Mutations in a minibinder against a glycosyltransferase 2-like protein

The target is a glycosyltransferase 2-like domain-containing protein from Chloroflexota.

Target sequence: MGEAEAYNLALKQSRGQYILLLDSNNEVTGDIFTPLAKTLADKDIGITGSHGMTTEDLRHFEESATPQVDAIVGSCLAFRRALLRQVGLFDEQYRSSYYMDIDFNFAVRDAGFEVVVTPDLPLSQHAPQPDTSLSDSTRAEQQRLNKRNFYRFLEKWGSREDLLSDIDEDADEDNRDNEEDEDNEAE

Starting binder sequence: MEEAIEALREAARSPEWEEARRNGPIGPSEPVEIDAGPIRIAIYPILGYRPSPLVVDIEIEEEQ

The predicted pose of the binder on its target:
């Protein structure tokens, strides 16, 4: 069973108003439900979450904490369950999680919705760790699946720069030097 | 509300997930359902993957 297929089995059983995808490296420290629901009360917003990514070329995604992003990261990603009737489930050709979340974001954007970060969610993010308990052959298979996922994403979305939100503004924001400090030039 | 938050923490650390890692990938587990007043959630741990992904199904009752 691929990872998208596993998510879809859970989604098919859901009955509530909202769906939240949450990885265990995000420790919940307070009420995340109310702010997520408040963001999703805006019908123009399809997806929200704790942080997202921006891209200029649909090939390289950079982490962003600003509210306007091109995709919400699947480690904390919420949407109205009713959205699934318009957009469908996760694409089950994604057998691992790599790009599976980004693909869903672009399906939602293609349907005419925005994605936006909800700032200040009560989460404490732990550093991700590689799973060293997996065998070398299992790890190699996962890496092969991740590479396949990347090429599937490019095939589906790689020419859809029209779906990017304020990409020129986001690029220019990096130029503002994140300049609350002096170290932004270190990139 | 605190009960729902703690249930999310416990689902991420479940012993079933430890066993799934040893025995290979398994899809969604049976949900853990929490009724915490105006909020009801059902938590679906997705076993066999890292980090432990959760699918959380959320119902919020409107205040009258």
């Amino acid at each position: 069973m691929g990872e998208a297929e596993a998510y879809n089995l859970a989604l098919k059983q859901s009955r509530g108003q909202y769906i939240l995808l949450l990885d265990s490296n995000n420790e919940v420290t307070g009420d995340i439900f109310t702010p997520l629901a408040k963001t999703l009360a805006d019908k123009d917003i399809g997806i929200t979450g704790s942080h997202g990514m921006t891209t200029e070329d649909l090939r390289h995604f950079e982490e962003s904490a600003t509210p306007q992003v091109d995709a919400i990261v699947g480690s904390c990603l919420a949407f109205r369950r009713a959205l699934l009737r318009q957009v469908g489930l996760f694409d089950e050709q994604y057998r691992s999680s790599y790009y599976m979340d980004i693909d869903f974001n672009f399906a939602v954007r293609d349907a005419g919705f925005e994605v936006v970060v909800t700032p200040d969610l009560p989460l404490s993010q732990h550093a991700p760790q590689p799973d060293t308990s997996l065998s070398d052959s299992t790890r190699a298979e996962q890496q092969r699946l991740n590479k396949r996922n990347f090429y599937r994403f490019l095939e589906k979305w790689g020419s859809r720069e029209d779906l990017l939100s304020d990409i020129d503004e986001d690029a220019d924001e990096d130029n503002r030097d994140n300049e609350e400090d002096e170290d932004n030039e270190a990139e | 509300m605190e009960e729902a938050i703690e249930a999310l923490r416990e689902a991420a650390r479940s012993p079933e997930w430890e066993e799934a890692r040893r025995n290979g990938p398994i899809g969604p587990s049976e949900p853990v359902e929490i009724d915490a007043g105006p909020i009801r959630i059902a938590i679906y741990p997705i076993l066999g993957y890292r980090p432990s992904p959760l699918v959380v199904d959320i119902e919020i009752e409107e205040e009258q």

All structures and binding outcomes here are computed predictions, and none is an experimental measurement.

1. The variant with R to F at position 50 has predicted binding on par with that of the starting design. In this binder loop, R50 forms a salt bridge with target D131, whereas F50 rests against target Q129 and D131. Binder P28 also gains contact with target A10. The charge pair appears dispensable, or the new packing offsets its loss. The starting design is kept.

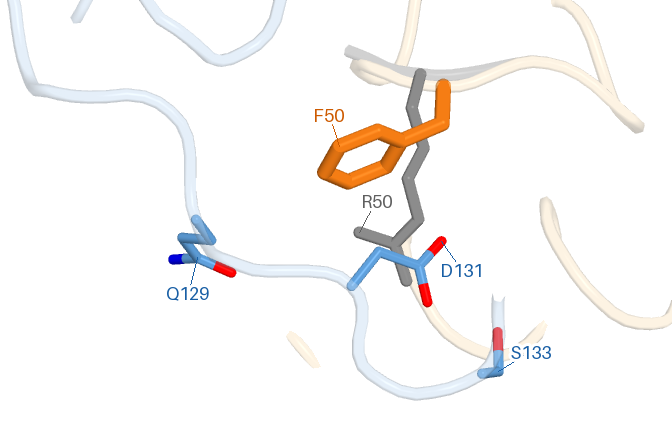
R to F at position 50 near target Q129, D131 and S133, with the old side chain in gray, the new one in orange and target residues in blue. Only one of the repeated predictions is pictured each time, with dashes for its possible hydrogen bonds; the text goes by what most predictions agree on, which may be fewer bonds.

2. Mutating P to I at position 28 strengthens predicted binding. Both residues contact A6 and L9 on a target helix, but the surrounding binder loops shift. Binder I26 gains target M1 and E3, and binder I46 gains target Y7. Binder Y49 loses its hydrogen bonds to the backbone of target M1 and E3, and binder P51 leaves target D23. Isoleucine may fit this nonpolar patch better, or removing the proline ring may let the loop settle. This variant becomes the best design so far.

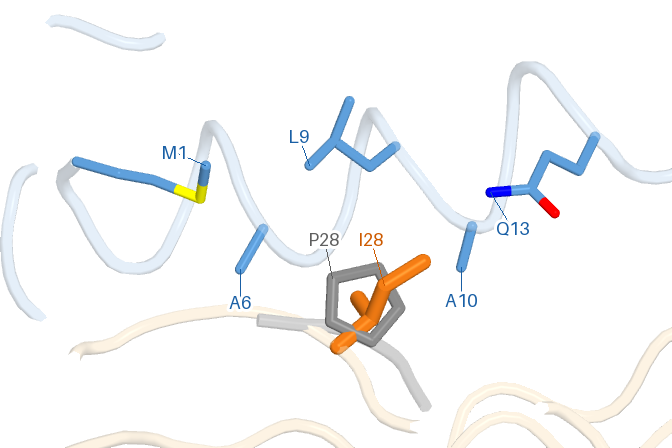
P to I at position 28, with target M1, A6, L9, A10 and Q13.

3. For V to M at position 55, the prediction is probably no real difference in affinity. V55, on the binder's third strand, lies against target Y7, A10 and L21. Methionine keeps A10 and L21, gives up Y7 and reaches target L11 and I19. This looks like an even exchange of hydrophobic contacts, and V55 stays.

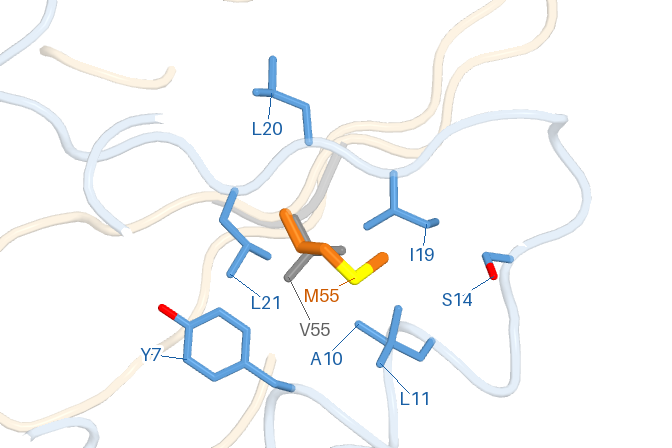
V to M at position 55, with target Y7, A10, L11, I19 and L21 among the residues shown.

4. Introducing E to D at position 59 leaves the predicted affinity about the same. E59, also on the third strand, only grazes target G16 and Q17, and the shorter aspartate sits against G16. Keeping the charge at such a marginal contact plausibly changes little. The mutation is not carried forward.

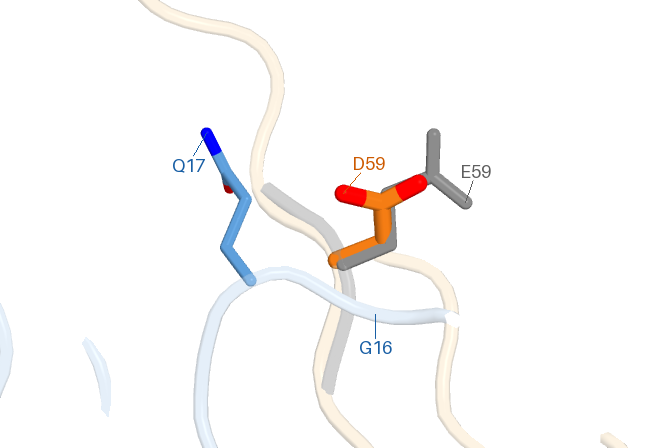
E to D at position 59, beside target G16 and Q17.

5. With I to P at position 46, predicted binding is far weaker than that of the best design so far. In a binder loop, I46 covers target A6 and Y7, while proline makes no stable contact. Binder L47 moves onto A6, but binder I28 loses it, and binder I26 loses target M1 and E3. Proline probably both removes a useful hydrophobic side chain and distorts the loop, disturbing its neighbors. I46 is retained.

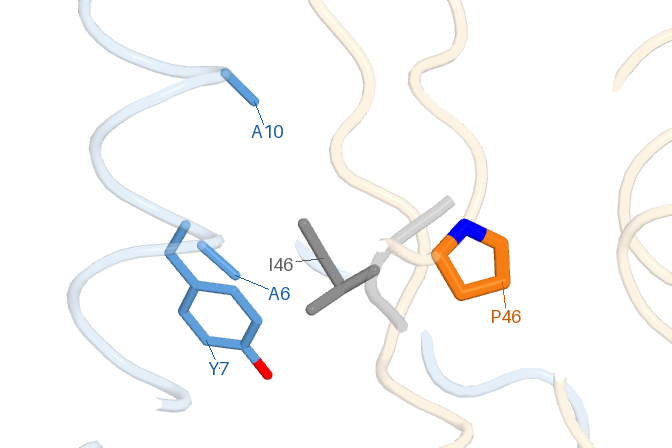
I to P at position 46, with target A6, Y7 and A10.

6. Changing G to Y at position 27 weakens modelled binding. The loop glycine brushes target M1 and A6, and tyrosine finds no lasting contact. Binder I26 loses target M1, and binder Y49 loses its backbone hydrogen bond to target E3 and its contact with target S96. The backbone of binder S52 gains a hydrogen bond to target S24. The loop may need the small size or backbone freedom of glycine, which stays.

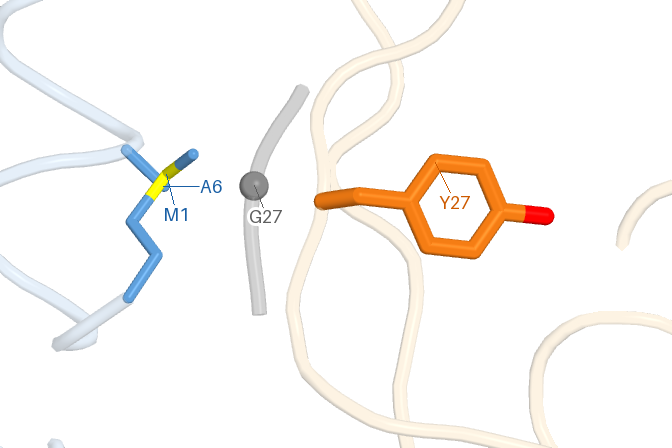
G to Y at position 27, near target M1 and A6.

7. The prediction for I to L at position 5 is essentially no change in affinity. On the binder's first helix, I5 touches target G30, and leucine adds target V28. However, binder L8 loses V28 and binder R9 loses packing with target E27, while binder E59 gains target Q17. These similarly sized hydrophobic residues seem merely to redistribute the contacts, and I5 is kept.

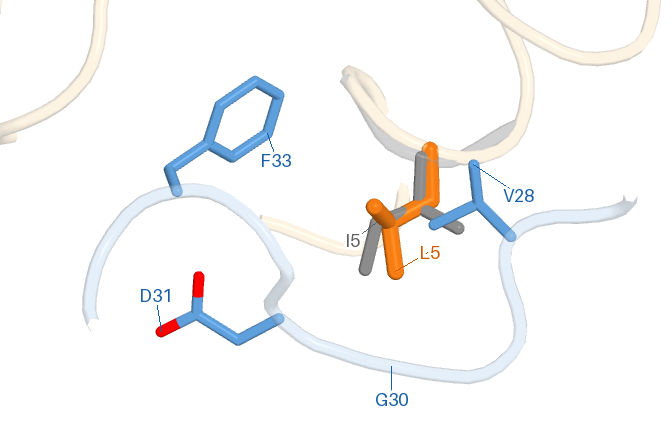
I to L at position 5, with target V28, G30, D31 and F33.

8. Introducing I to K at position 58 greatly decreases the predicted affinity. I58 pairs the binder's third strand with target Q17 and Y18 through backbone hydrogen bonds, and its side chain nestles against target Y18 and F33. The lysine variant cannot be placed reliably on the target, so its contacts are unknown. A charge is probably too costly against these aromatic rings. The mutation is discarded.

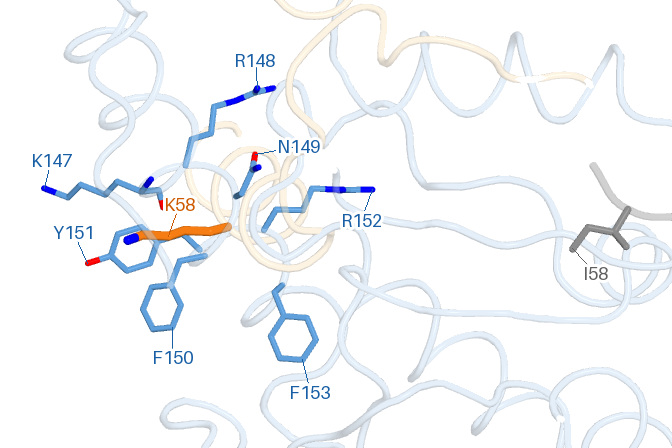
I to K at position 58, with the variant superimposed on the earlier design's pose and target K147 to F153 shown.

9. The variant with R to Q at position 9 is predicted to bind about as well as the best design so far. R9, on the first helix, lies along target E27, forms a salt bridge with it and hydrogen bonds to the backbone of target V28. Glutamine keeps only the bond to V28. The salt bridge thus seems to add little, as is common for charge pairs exposed to water. R9 stays.

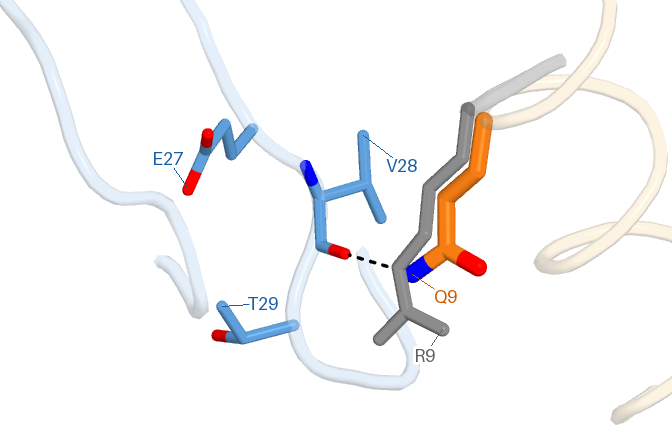
R to Q at position 9, with target E27, V28 and T29.

10. Mutating I to M at position 46 weakens predicted binding. Methionine contacts target A6 and Y7 just as isoleucine does, so the local contacts do not explain the decline. Elsewhere, binder R9 loses packing with target E27, and binder Y49 loses its backbone hydrogen bond to target E3 and its contact with target S96. Taken with the proline variant, this suggests that the branched shape of isoleucine supports the loop's fit. I46 is again retained.

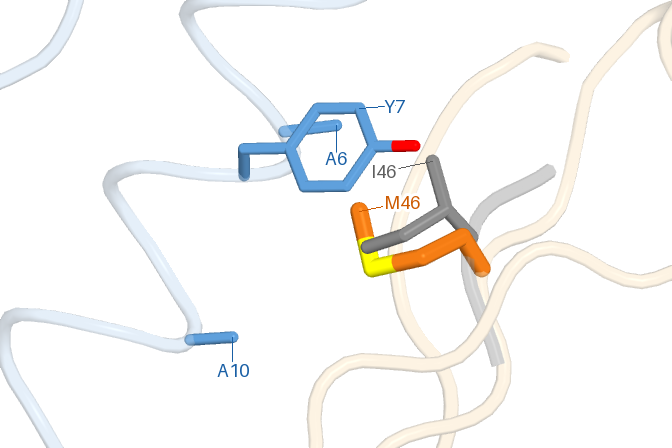
I to M at position 46, with target A6, Y7 and A10.

11. For V to N at position 56, the prediction is a large loss of affinity. V56, in the binder's third strand, shares backbone hydrogen bonding with target L20 and packs against its side chain. No dependable binding pose emerges with asparagine. This residue is polar and less suited to strands than valine, so it may undermine both the hydrophobic contact and the pairing. V56 stays.

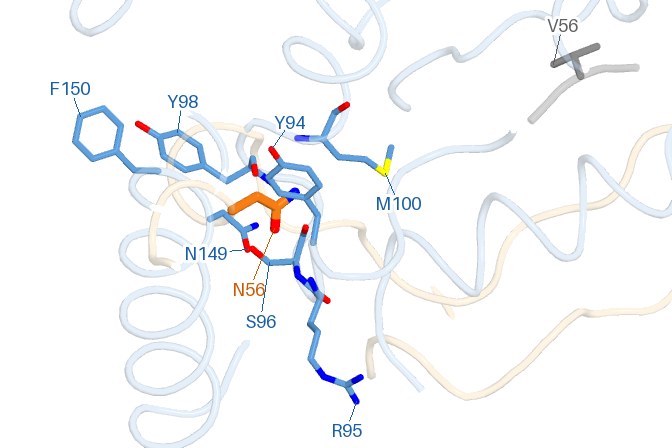
V to N at position 56, with the variant overlaid on the earlier design's pose and target Y94, R95, S96, Y98, M100, N149 and F150 shown.

12. Introducing A to L at position 4 increases the predicted affinity. Both residues contact target F33 from the binder's first helix, and binder L8 loses its contact with that ring in the variant. The larger leucine probably covers more of the aromatic surface while remaining compatible with the helix. This variant, which also carries I28, becomes the best design so far.

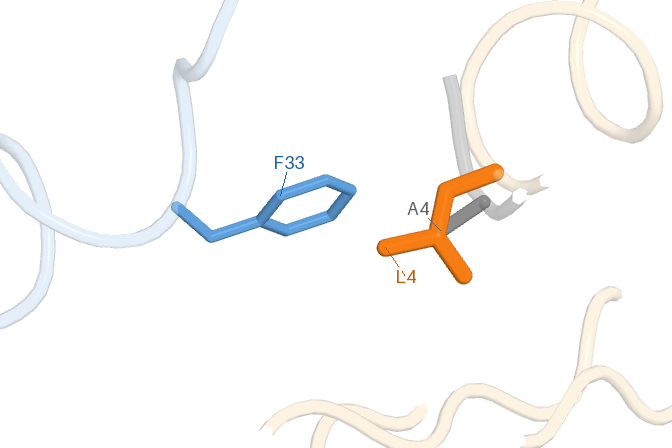
A to L at position 4, against target F33.

13. With V to Y at position 55, predicted binding is weaker than that of the best design so far. Like methionine, tyrosine trades target Y7 for L11 and I19 while keeping A10 and L21, and it also hydrogen bonds to target S14. Binder Y44 gains contact with target S14 and a hydrogen bond to the Q13 backbone, and binder L8 regains target F33. Binder R21, however, loses its salt bridge with target D131 and its hydrogen bond to target S133. Since flexible methionine is tolerated, the rigid ring may be too bulky and shift the binder. V55 is kept.

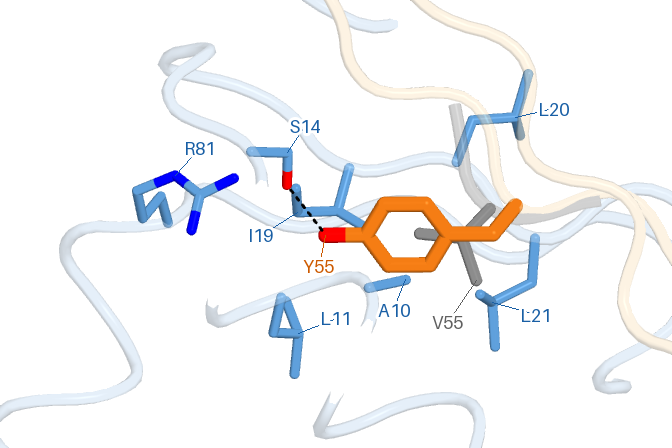
V to Y at position 55, with target A10, L11, S14, I19 and L21 among the residues shown.

14. Changing R to E at position 9 leaves modelled binding much as it is. Glutamate loses arginine's interactions with target E27 and V28 and forms no persistent replacement, while binder I28 gains target A10. Tolerance of even a charge reversal supports the inference that this side chain contributes little. The mutation is not adopted.

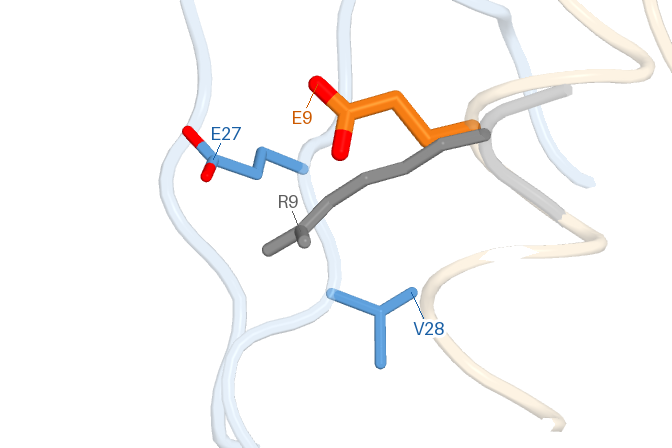
R to E at position 9, near target E27 and V28.

15. The prediction for I to R at position 58 is a large drop in affinity. Isoleucine packs with target Y18 and F33 within the strand pairing, whereas the arginine variant, like the lysine one, has no trustworthy pose. Both results suggest that this site does not accept a long, positively charged side chain. I58 is retained.

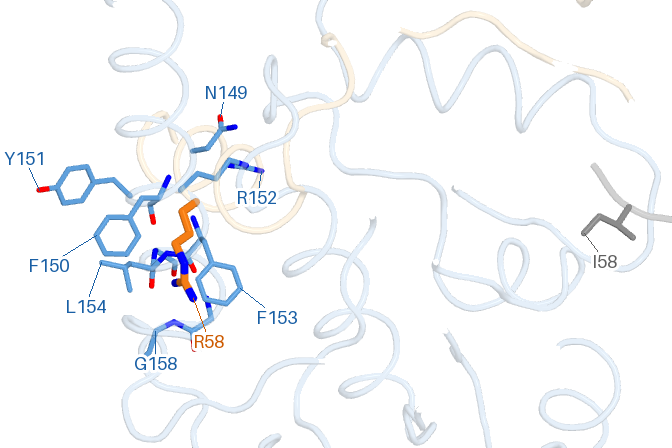
I to R at position 58, with the variant superimposed on the earlier design's pose and target N149 to E155, W157 and G158 shown.

The best design overall combines P to I at position 28 with A to L at position 4. It is predicted to bind far better than the starting design, and its interface is modelled with confidence.

Final binder sequence: MEELIEALREAARSPEWEEARRNGPIGISEPVEIDAGPIRIAIYPILGYRPSPLVVDIEIEEEQ

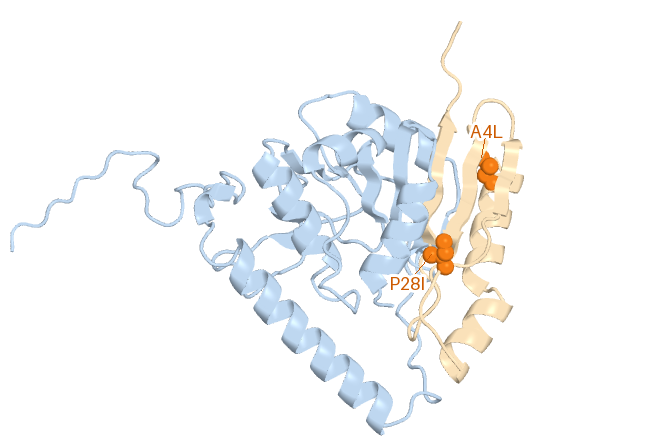
The final complex, with the target in pale blue, the binder in pale orange and the side chains that differ from the start as orange spheres.

The predictions favor a binder strand that pairs with target Q17, Y18, L20 and L22 and presents hydrophobic side chains. Binder V56 against target L20 and binder I58 against target Y18 and F33 appear central. Asparagine at 56 and lysine or arginine at 58 are strongly disfavored. Between them, binder position 55 accepts valine or methionine, while tyrosine fares worse despite its added hydrogen bond.

On either side of this strand, the predictions favor aliphatic packing. Target F33 prefers leucine to alanine at binder position 4. The target helix bearing A6, Y7 and L9 is best served, among the residues tried, by isoleucine at binder positions 28 and 46. Proline at either position, methionine at 46 and tyrosine in place of binder G27 are best avoided. Binder positions 5 and 59 tolerate conservative mutations, and the salt bridges from binder R9 and R50 can each be given up with little predicted effect, so well-fitted hydrophobic contacts appear to matter more than these charge pairs.